Side-chain changes in a nanobody directed at the RelE toxin

The target is the addiction module toxin RelE from Thiotrichales, possibly a single domain of it: MWQTVTETPTFSKIADKFLDEVTKEELIEYIANNPTAGDIIQGTGGCRKLRWKRAGTGKSSGIRTIYYFYNEQNPIYLLLAYPKSVIDNITDETKNILKQSVSKLKGGML

The starting design is a nanobody (VHH): QVQLVESGGGLVQAGGSLRLSCAVSGRTSRIQTVGWFRQAPGKEREFVAGISWSDGSTYVADSAKGRFTISRDNAKNSVYLQMDSLKPEDTALYYCAAATLRYDYDTGEFELLIYWGQGTQVTVSS

In silico complex, binder last:
């Protein structure tokens, strides 16, 4: 099932630093077709984390994408990206901020 | 600010070993990960190994797996890269890096902050 995917400014800034255009498009297309593939992150109000490797680059590190999927009638929100090589796990503070962001997004959903 | 000072680089014969050290100082309370990167001439900087500040878990790049070990000394705020079975292909400038993901309440956005050391040269002769 294909869904509309919306980038936040934070996601765009980080992803554009670490992914080329082709790899970013592949990631977005994968999430759009597989909205539940990411693992739910406890404490975020339902955000999901998806690992994405950069195939064909020879690099060993991947990128992590944090996104929110509520249902098929709303856009998927790409909230955050980071490479595992520089951030292993998000903090409880970050989880709390994501939860607040999700709460605001849900207020506008169908 | 976070400051990183690398040491332990040098010249070593293939098959030999080196141990790199990274002293981390400054505002370290928000650091989430410390790791090592390397850059050979004419190549992009590549990840080597990292260690989580919260639980001590480690990750090593495929090119270094089985040969390199990352560890830390919490008392000294230091991170170590033990490099064994060195190959000429490991020749590079090795950088220590520390990272944090910070929320900016003024902009409402997250910011990925990466602090880099100056680097220490590792040269592996055949």
């Amino acid at each position: 099932m294909w869904q509309t995917v919306t980038e936040t400014p934070t996601f765009s800034k980080i992803a554009d630093k670490f992914l080329d255009e082709v790899t970013k498009e592949e990631l977005i297309e994968y999430i759009a077709n597989n909205p539940t593939a990411g693992d739910i992150i406890q404490g975020t109000g339902g955000c999901r984390k998806l690992r994405w490797k950069r195939a064909g680059t020879g690099k060993s590190s991947g990128i992590r994408t944090i996104y929110y999927f509520y249902n098929e009638q709303n856009p998927i929100y790409l909230l955050l990206a980071y490479p595992k090589s520089v951030i292993d796990n998000i903090t409880d503070e970050t989880k709390n901020i994501l939860k607040q962001s999700v709460s605001k997004l849900k207020g506008g959903m169908l | 600010q976070v400051q990183l000072v690398e040491s332990g680089g040098g010249l070593v014969q293939a098959g030999g070993s080196l141990r790199l050290s990274c002293a981390v100082s400054g505002r370290t309370s928000r650091i989430q990960t410390v790791g090592w990167f390397r850059q050979a001439p004419g190549k992009e900087r590549e990840f080597v190994a990292g260690i989580s500040w919260s639980d001590g878990s480690t990750y090593v790049a495929d090119s270094a797996k089985g040969r390199f070990t990352i560890s830390r000394d919490n008392a000294k705020n230091s991170v170590y890269l033990q490099m064994d079975s060195l190959k000429p292909e490991d020749t590079a400038l090795y950088y220590c890096a520390a990272a944090t993901l910070r929320y900016d309440y003024d902009t409402g956005e997250f910011e990925l902050l990466i602090y880099w050391g100056q680097g220490t040269q590792v040269t592996v002769s055949s």

Nothing here is measured in a lab: the structures and the effect of every change are computed. Residues are numbered sequentially along each chain, without an antibody numbering scheme.

In the starting model, the binder's CDR3 covers a largely hydrophobic surface. Its F110 lies against target T10, L80, T94 and I97, its L112 against target I14, F18, P83, V86 and I87, and its E109 forms a salt bridge with target K13. In CDR1, R30 pairs with target E93 and Q32 rests on target I87 and T91. CDR2 and framework residue F47 meet the target loop around K84, S85 and D88.

Every change is in the binder. Each mutant is made from the best design so far, called the parent, and compared with it.

1. Relative to the starting design, D106S+E109I makes the nanobody a better predicted binder. In CDR3, position 106 has no stable target contact before or after. Position 109 trades its salt bridge with target K13 for nonpolar contact with target P9 and T10, while binder E111 takes over the lysine. The interface thus seems to gain packing without giving up charge pairing, though neither change is tested alone. This mutant becomes the parent.

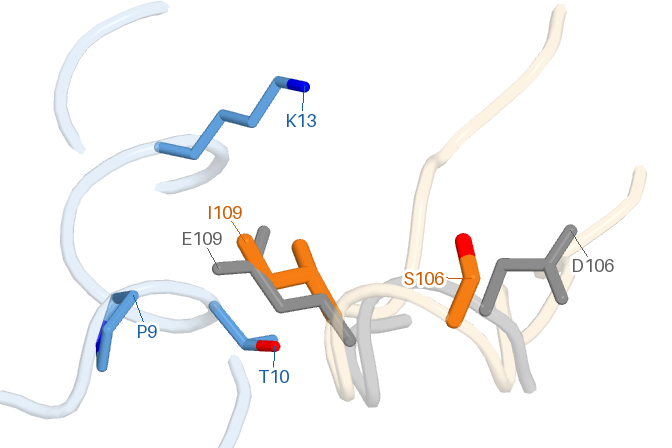
E109I and D106S with target P9, T10 and K13; old side chains are gray, new ones orange and target residues blue. Dashes in these pictures mark polar contacts in a single prediction; the text follows the consensus of the predictions, so the two can differ.

2. The L101T+I109L+F110I substitutions enhance predicted affinity. With these CDR3 changes the pose shifts. Binder T101 hydrogen bonds to target T94, whereas the leucine touched target L80, and binder L109 reaches target T8 and L105. Binder I110 settles among target L79, L80, I97 and L98, with a backbone hydrogen bond to target S101. Aliphatic side chains plausibly suit this patch between strand and helix, offsetting the lost salt bridges to target E93 and K13. The changes share the credit and are all carried forward.

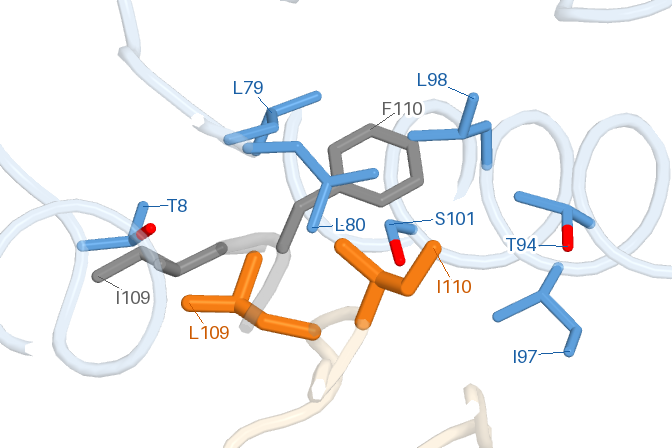
F110I and I109L, the old binder laid onto the new pose, with target T8, L79, L80, T94, I97, L98 and S101.

3. The S29N mutant is predicted to bind about as strongly as the parent. In CDR1, the serine only grazes target E93 and the asparagine finds no lasting partner, so little seems to be at stake. The parent stays.

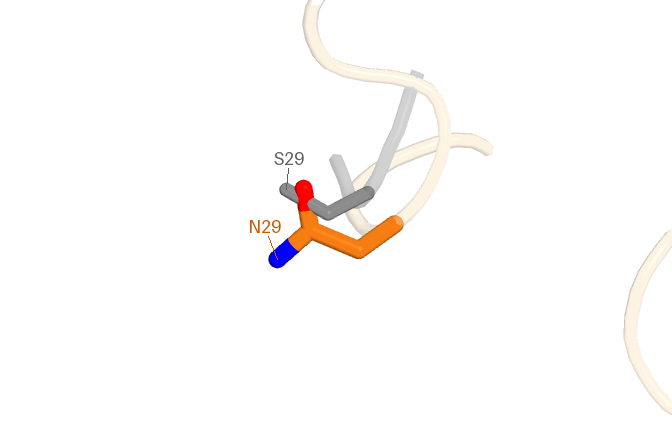
S29N, with no target residue close enough to be drawn.

4. In mutant Y103H+G108M+L109V, predicted binding is greatly diminished. In the parent's CDR3, Y103 lies on target I97 and Q100, G108 skims target S101 and K104, and L109 meets target T8 and L105. The mutant cannot be placed reliably on the target. Smaller side chains at 103 and 109 may lose packing, or methionine may crowd the helix, but these causes cannot be separated.

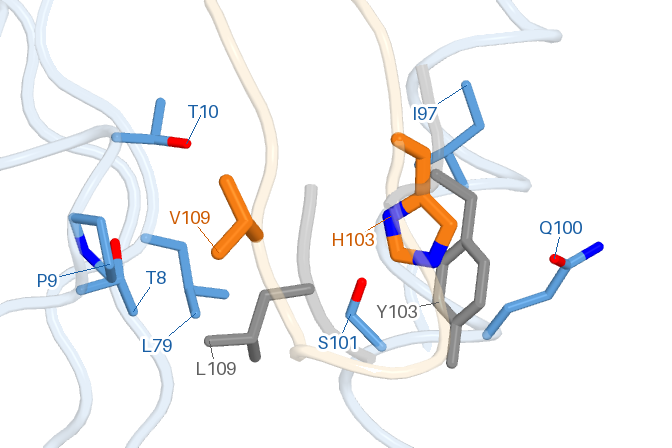
Y103H and L109V with target T8, P9, T10, L79, I97, Q100 and S101.

5. Incorporating S29N+Q32N is expected to boost affinity. In CDR1, N29 now hydrogen bonds to target E93. Binder N32 keeps the glutamine's bond to target T94, bonds to the backbone of target T91 and touches target I87. Since S29N alone is neutral, the shorter amide at 32 probably fits this loop better, perhaps with help from N29. Both changes enter the parent.

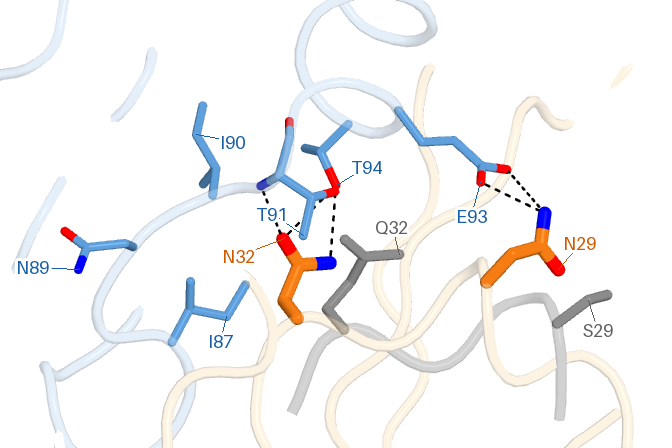
Q32N and S29N with target I87, N89, I90, T91, E93 and T94.

6. Compared with the parent, I110T makes the nanobody a far poorer predicted binder. The isoleucine sits among target L80, I97 and L98, and with threonine no dependable pose emerges. Both residues branch at the beta carbon, so the likely problem is putting a smaller, polar side chain into a hydrophobic site.

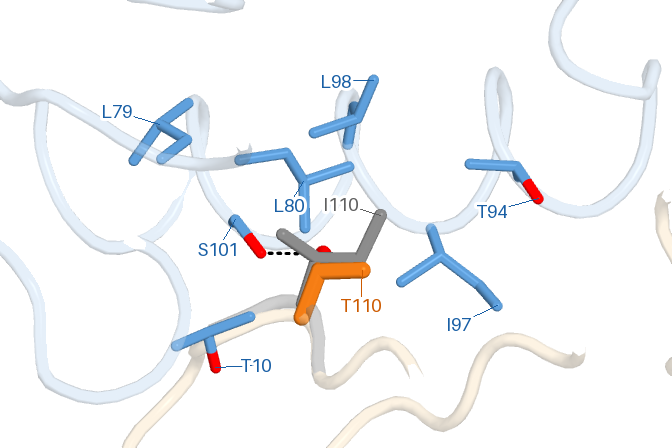
I110T with target T10, L79, L80, T94, I97, L98 and S101.

7. The I110L substitution reduces predicted affinity. Leucine still reaches target L80, I97 and L98, and its backbone bonds to target T10. However, binder L112 loses its own backbone bond to that threonine, and binder T33 loses its bond to the backbone of target D88. Because leucine and isoleucine are isomers, shape appears to matter here as well as hydrophobicity.

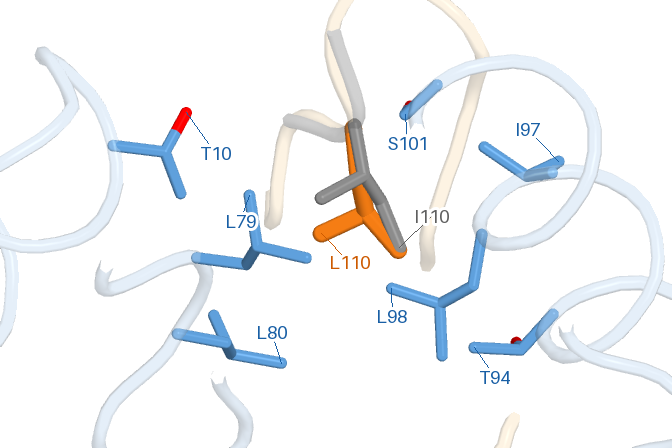
I110L with target T10, L79, L80, T94, I97, L98 and S101.

8. The L109N mutant is computed to bind much less strongly than the parent. The leucine contacts target T8, S101 and L105, while the mutant has no trustworthy placement. Asparagine is similar in size but polar, which suggests that this CDR3 position needs a nonpolar surface.

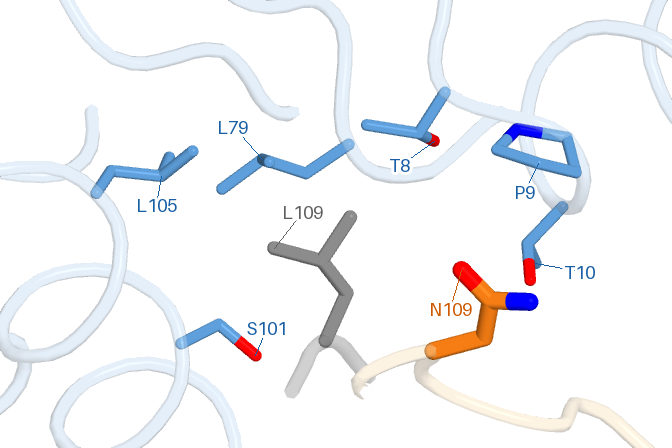
L109N with target T8, P9, T10, L79, S101 and L105.

9. In mutant I31H, modelled binding is sharply diminished. This CDR1 isoleucine only brushes target T91, and histidine makes no persistent contact. Yet neighbouring binder N32 loses its hold on target I87, T91 and T94, and binder D55 comes near the like-charged target D88. Binder I31 may therefore act indirectly, by supporting the shape of its loop.

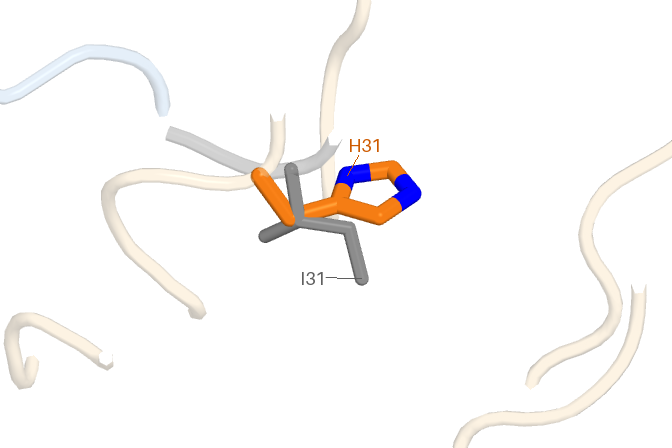
I31H, the old binder laid onto the new pose, with no target residue close enough to be drawn.

10. Incorporating N29R+S57D+I110L is predicted to reduce affinity severely. Arginine at 29 gives up the hydrogen bond to target E93. In CDR2, a serine that bonds to target D88 becomes an aspartate, putting negative charges side by side. Binder L110 keeps the hydrophobic contacts but is already unfavorable alone. Charge repulsion plausibly deepens the loss, although S57D is not isolated.

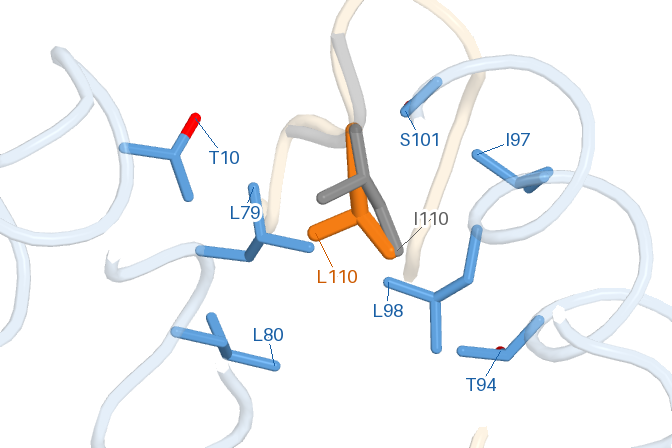
I110L with target T10, L79, L80, T94, I97, L98 and S101.

11. Relative to the parent, N29S+N32H yields a poorer predicted binder. Serine at 29 loses the hydrogen bond to target E93. Histidine at 32 still touches target I87 and bonds to target T94, but no longer bonds to the backbone of target T91. Binder R30 regains its salt bridge with target E93, evidently without making up the difference. The ring may suit this loop less well than a small amide, though either change could be responsible.

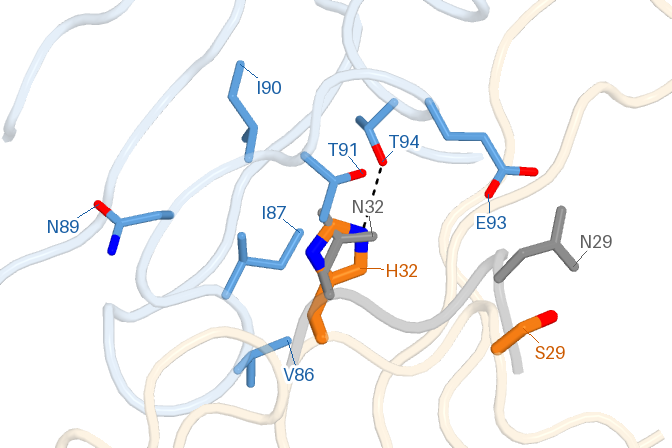
N32H and N29S with target V86, I87, N89, I90, T91, E93 and T94.

12. The R102D substitution enhances computed affinity. Both residues at this CDR3 position make only glancing contact with target I97, so direct contacts do not explain the gain. Elsewhere, binder R30 forms a salt bridge with target E93, and the backbone bond to target T10 passes from binder L112 to I110. Reversing the charge may let the loops settle differently. This mutant becomes the parent.

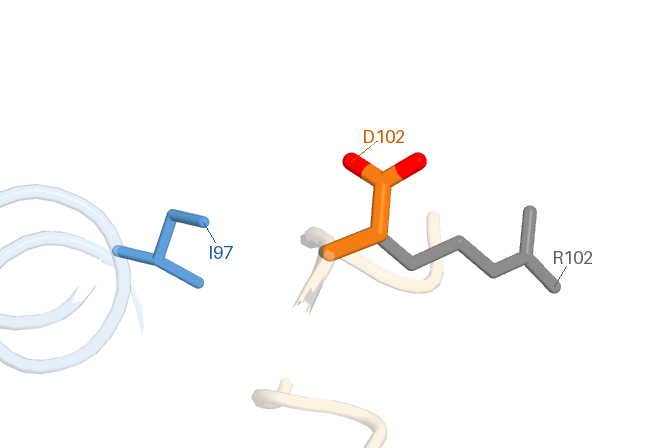
R102D with target I97.

13. The R30I+A99Y mutant is expected to bind about as strongly as the parent. Isoleucine at 30 forfeits the salt bridge with target E93. At the start of CDR3, tyrosine keeps the alanine's contact with target V86 and adds target F18. Binder T33 gains bonds to the backbone of target S85 and V86, while binder N32 loses those to target T91 and T94. Gains and losses seem to cancel, and the parent stays.

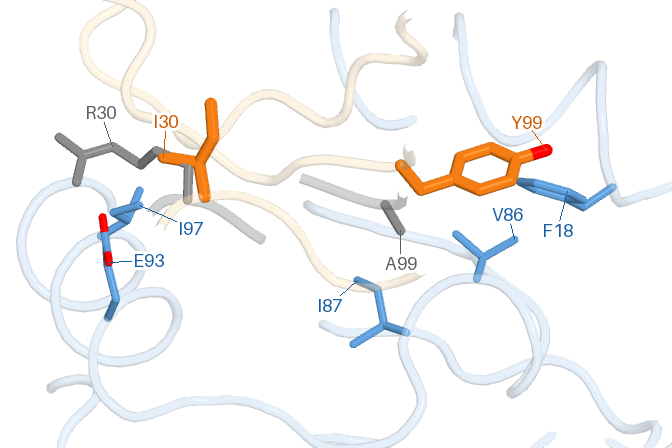
A99Y and R30I with target F18, V86, I87, E93 and I97.

14. In mutant T33I+D55R, predicted binding is greatly diminished. Both original residues touch the target only lightly. In CDR1, I33 now presses along the target loop from S85 to D88, and in CDR2, R55 lies against target N89. Meanwhile, binder N32 loses its bond to the backbone of target T91, and binder S54 loses contact with that threonine. The bulkier side chains may disturb the fit around this loop, so added contact need not mean improvement.

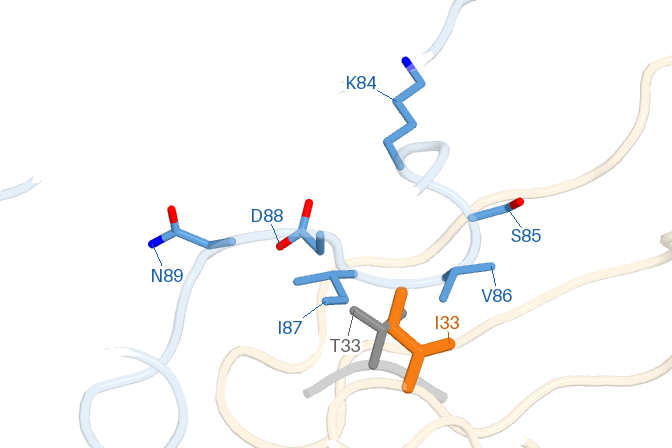
T33I with target K84, S85, V86, I87, D88 and N89.

15. Incorporating S57D+I110L+I114A is expected to reduce affinity steeply. No reliable pose results, so only the parent's contacts offer clues. Aspartate at 57 would sit near target D88, leucine at 110 repeats an unfavorable change, and alanine at 114 removes most of a CDR3 side chain that covers target F18 and V86. Any of these could contribute.

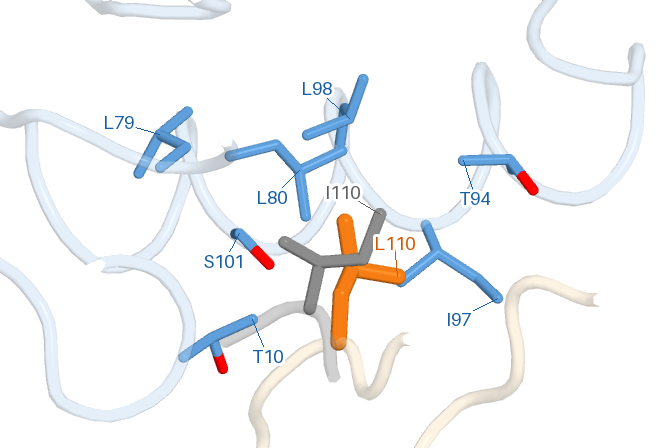
I110L with target T10, L79, L80, T94, I97, L98 and S101.

16. Compared with the parent, A99Y alone gives an equivalent predicted binder. Tyrosine contacts target V86, as alanine does. Again binder T33 gains bonds to the backbone of target S85 and V86 while binder N32 loses its hydrogen bonds. The larger residue appears to be accommodated by exchanging contacts, and it is not kept.

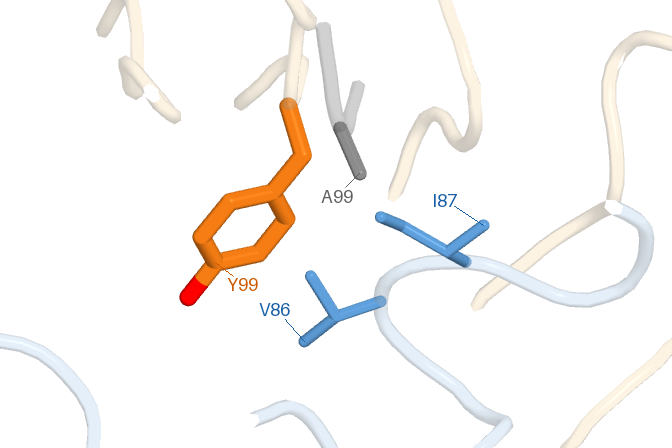
A99Y with target V86 and I87.

17. The D55G+A99Y substitutions are neutral with respect to predicted affinity. Glycine removes a CDR2 side chain that scarcely reaches target N89, and tyrosine at 99 again rests on target V86, with the same exchange of hydrogen bonds. Since A99Y alone is also neutral, binder D55 seems to contribute little. The parent stays.

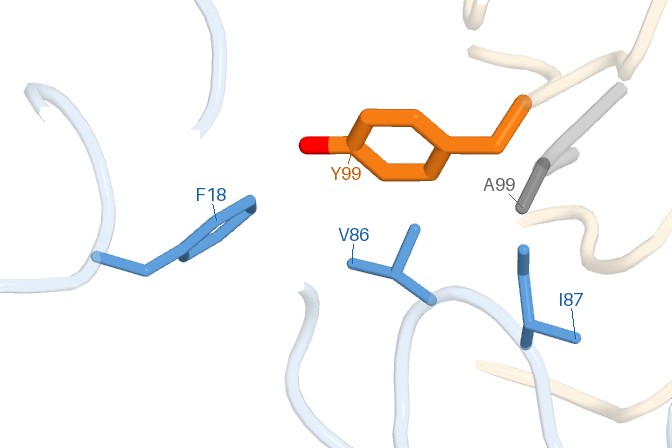
A99Y with target F18, V86 and I87.

The best design overall is mutant 12, which carries S29N+Q32N+L101T+R102D+D106S+E109L+F110I. Its interface is modelled with confidence, and it is predicted to bind far better than the starting design.

Its sequence is: QVQLVESGGGLVQAGGSLRLSCAVSGRTNRINTVGWFRQAPGKEREFVAGISWSDGSTYVADSAKGRFTISRDNAKNSVYLQMDSLKPEDTALYYCAAATTDYDYSTGLIELLIYWGQGTQVTVSS

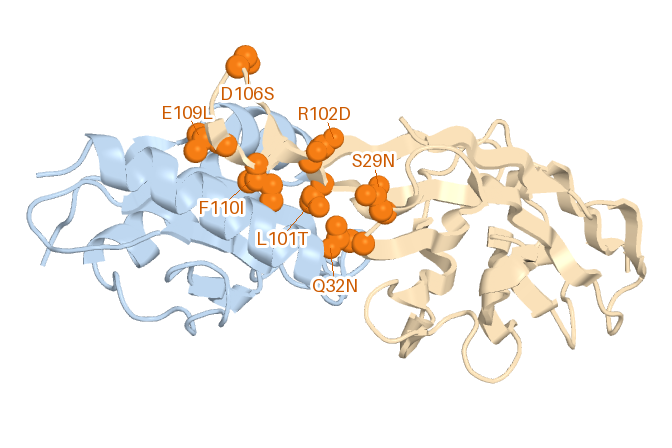
The whole final complex, with the target pale blue, the binder pale orange and side chains that differ from the start as orange spheres.

Against this target, the predictions favor a binder with a hydrophobic CDR3 face. Isoleucine at 110 fits target L80, I97 and L98 and is preferred to leucine, while leucine at 109 covers target T8, S101 and L105. Binder L112 and I114 extend this face over target I14, F18, V86 and I87, and binder Y103 lies along target I97 and Q100, although none of these three is tested alone.

Around target T91 and T94, the predictions favor small hydrogen-bonding side chains, namely asparagine at 32 and threonine at 101, each introduced alongside other changes. They also prefer isoleucine to histidine at 31 and aspartate to arginine at 102, despite little direct contact at either position. Binder R30 pairs with target E93 but appears replaceable, and positions 55 and 99 allow some variation.

The clearest thing to avoid, by these predictions, is a polar side chain at binder 109 or 110. More tentatively, since the evidence comes from combined changes, they disfavor an acid at 57 beside target D88, added bulk at 33 and 55 together, and trimming the side chains at 103, 109 or 114.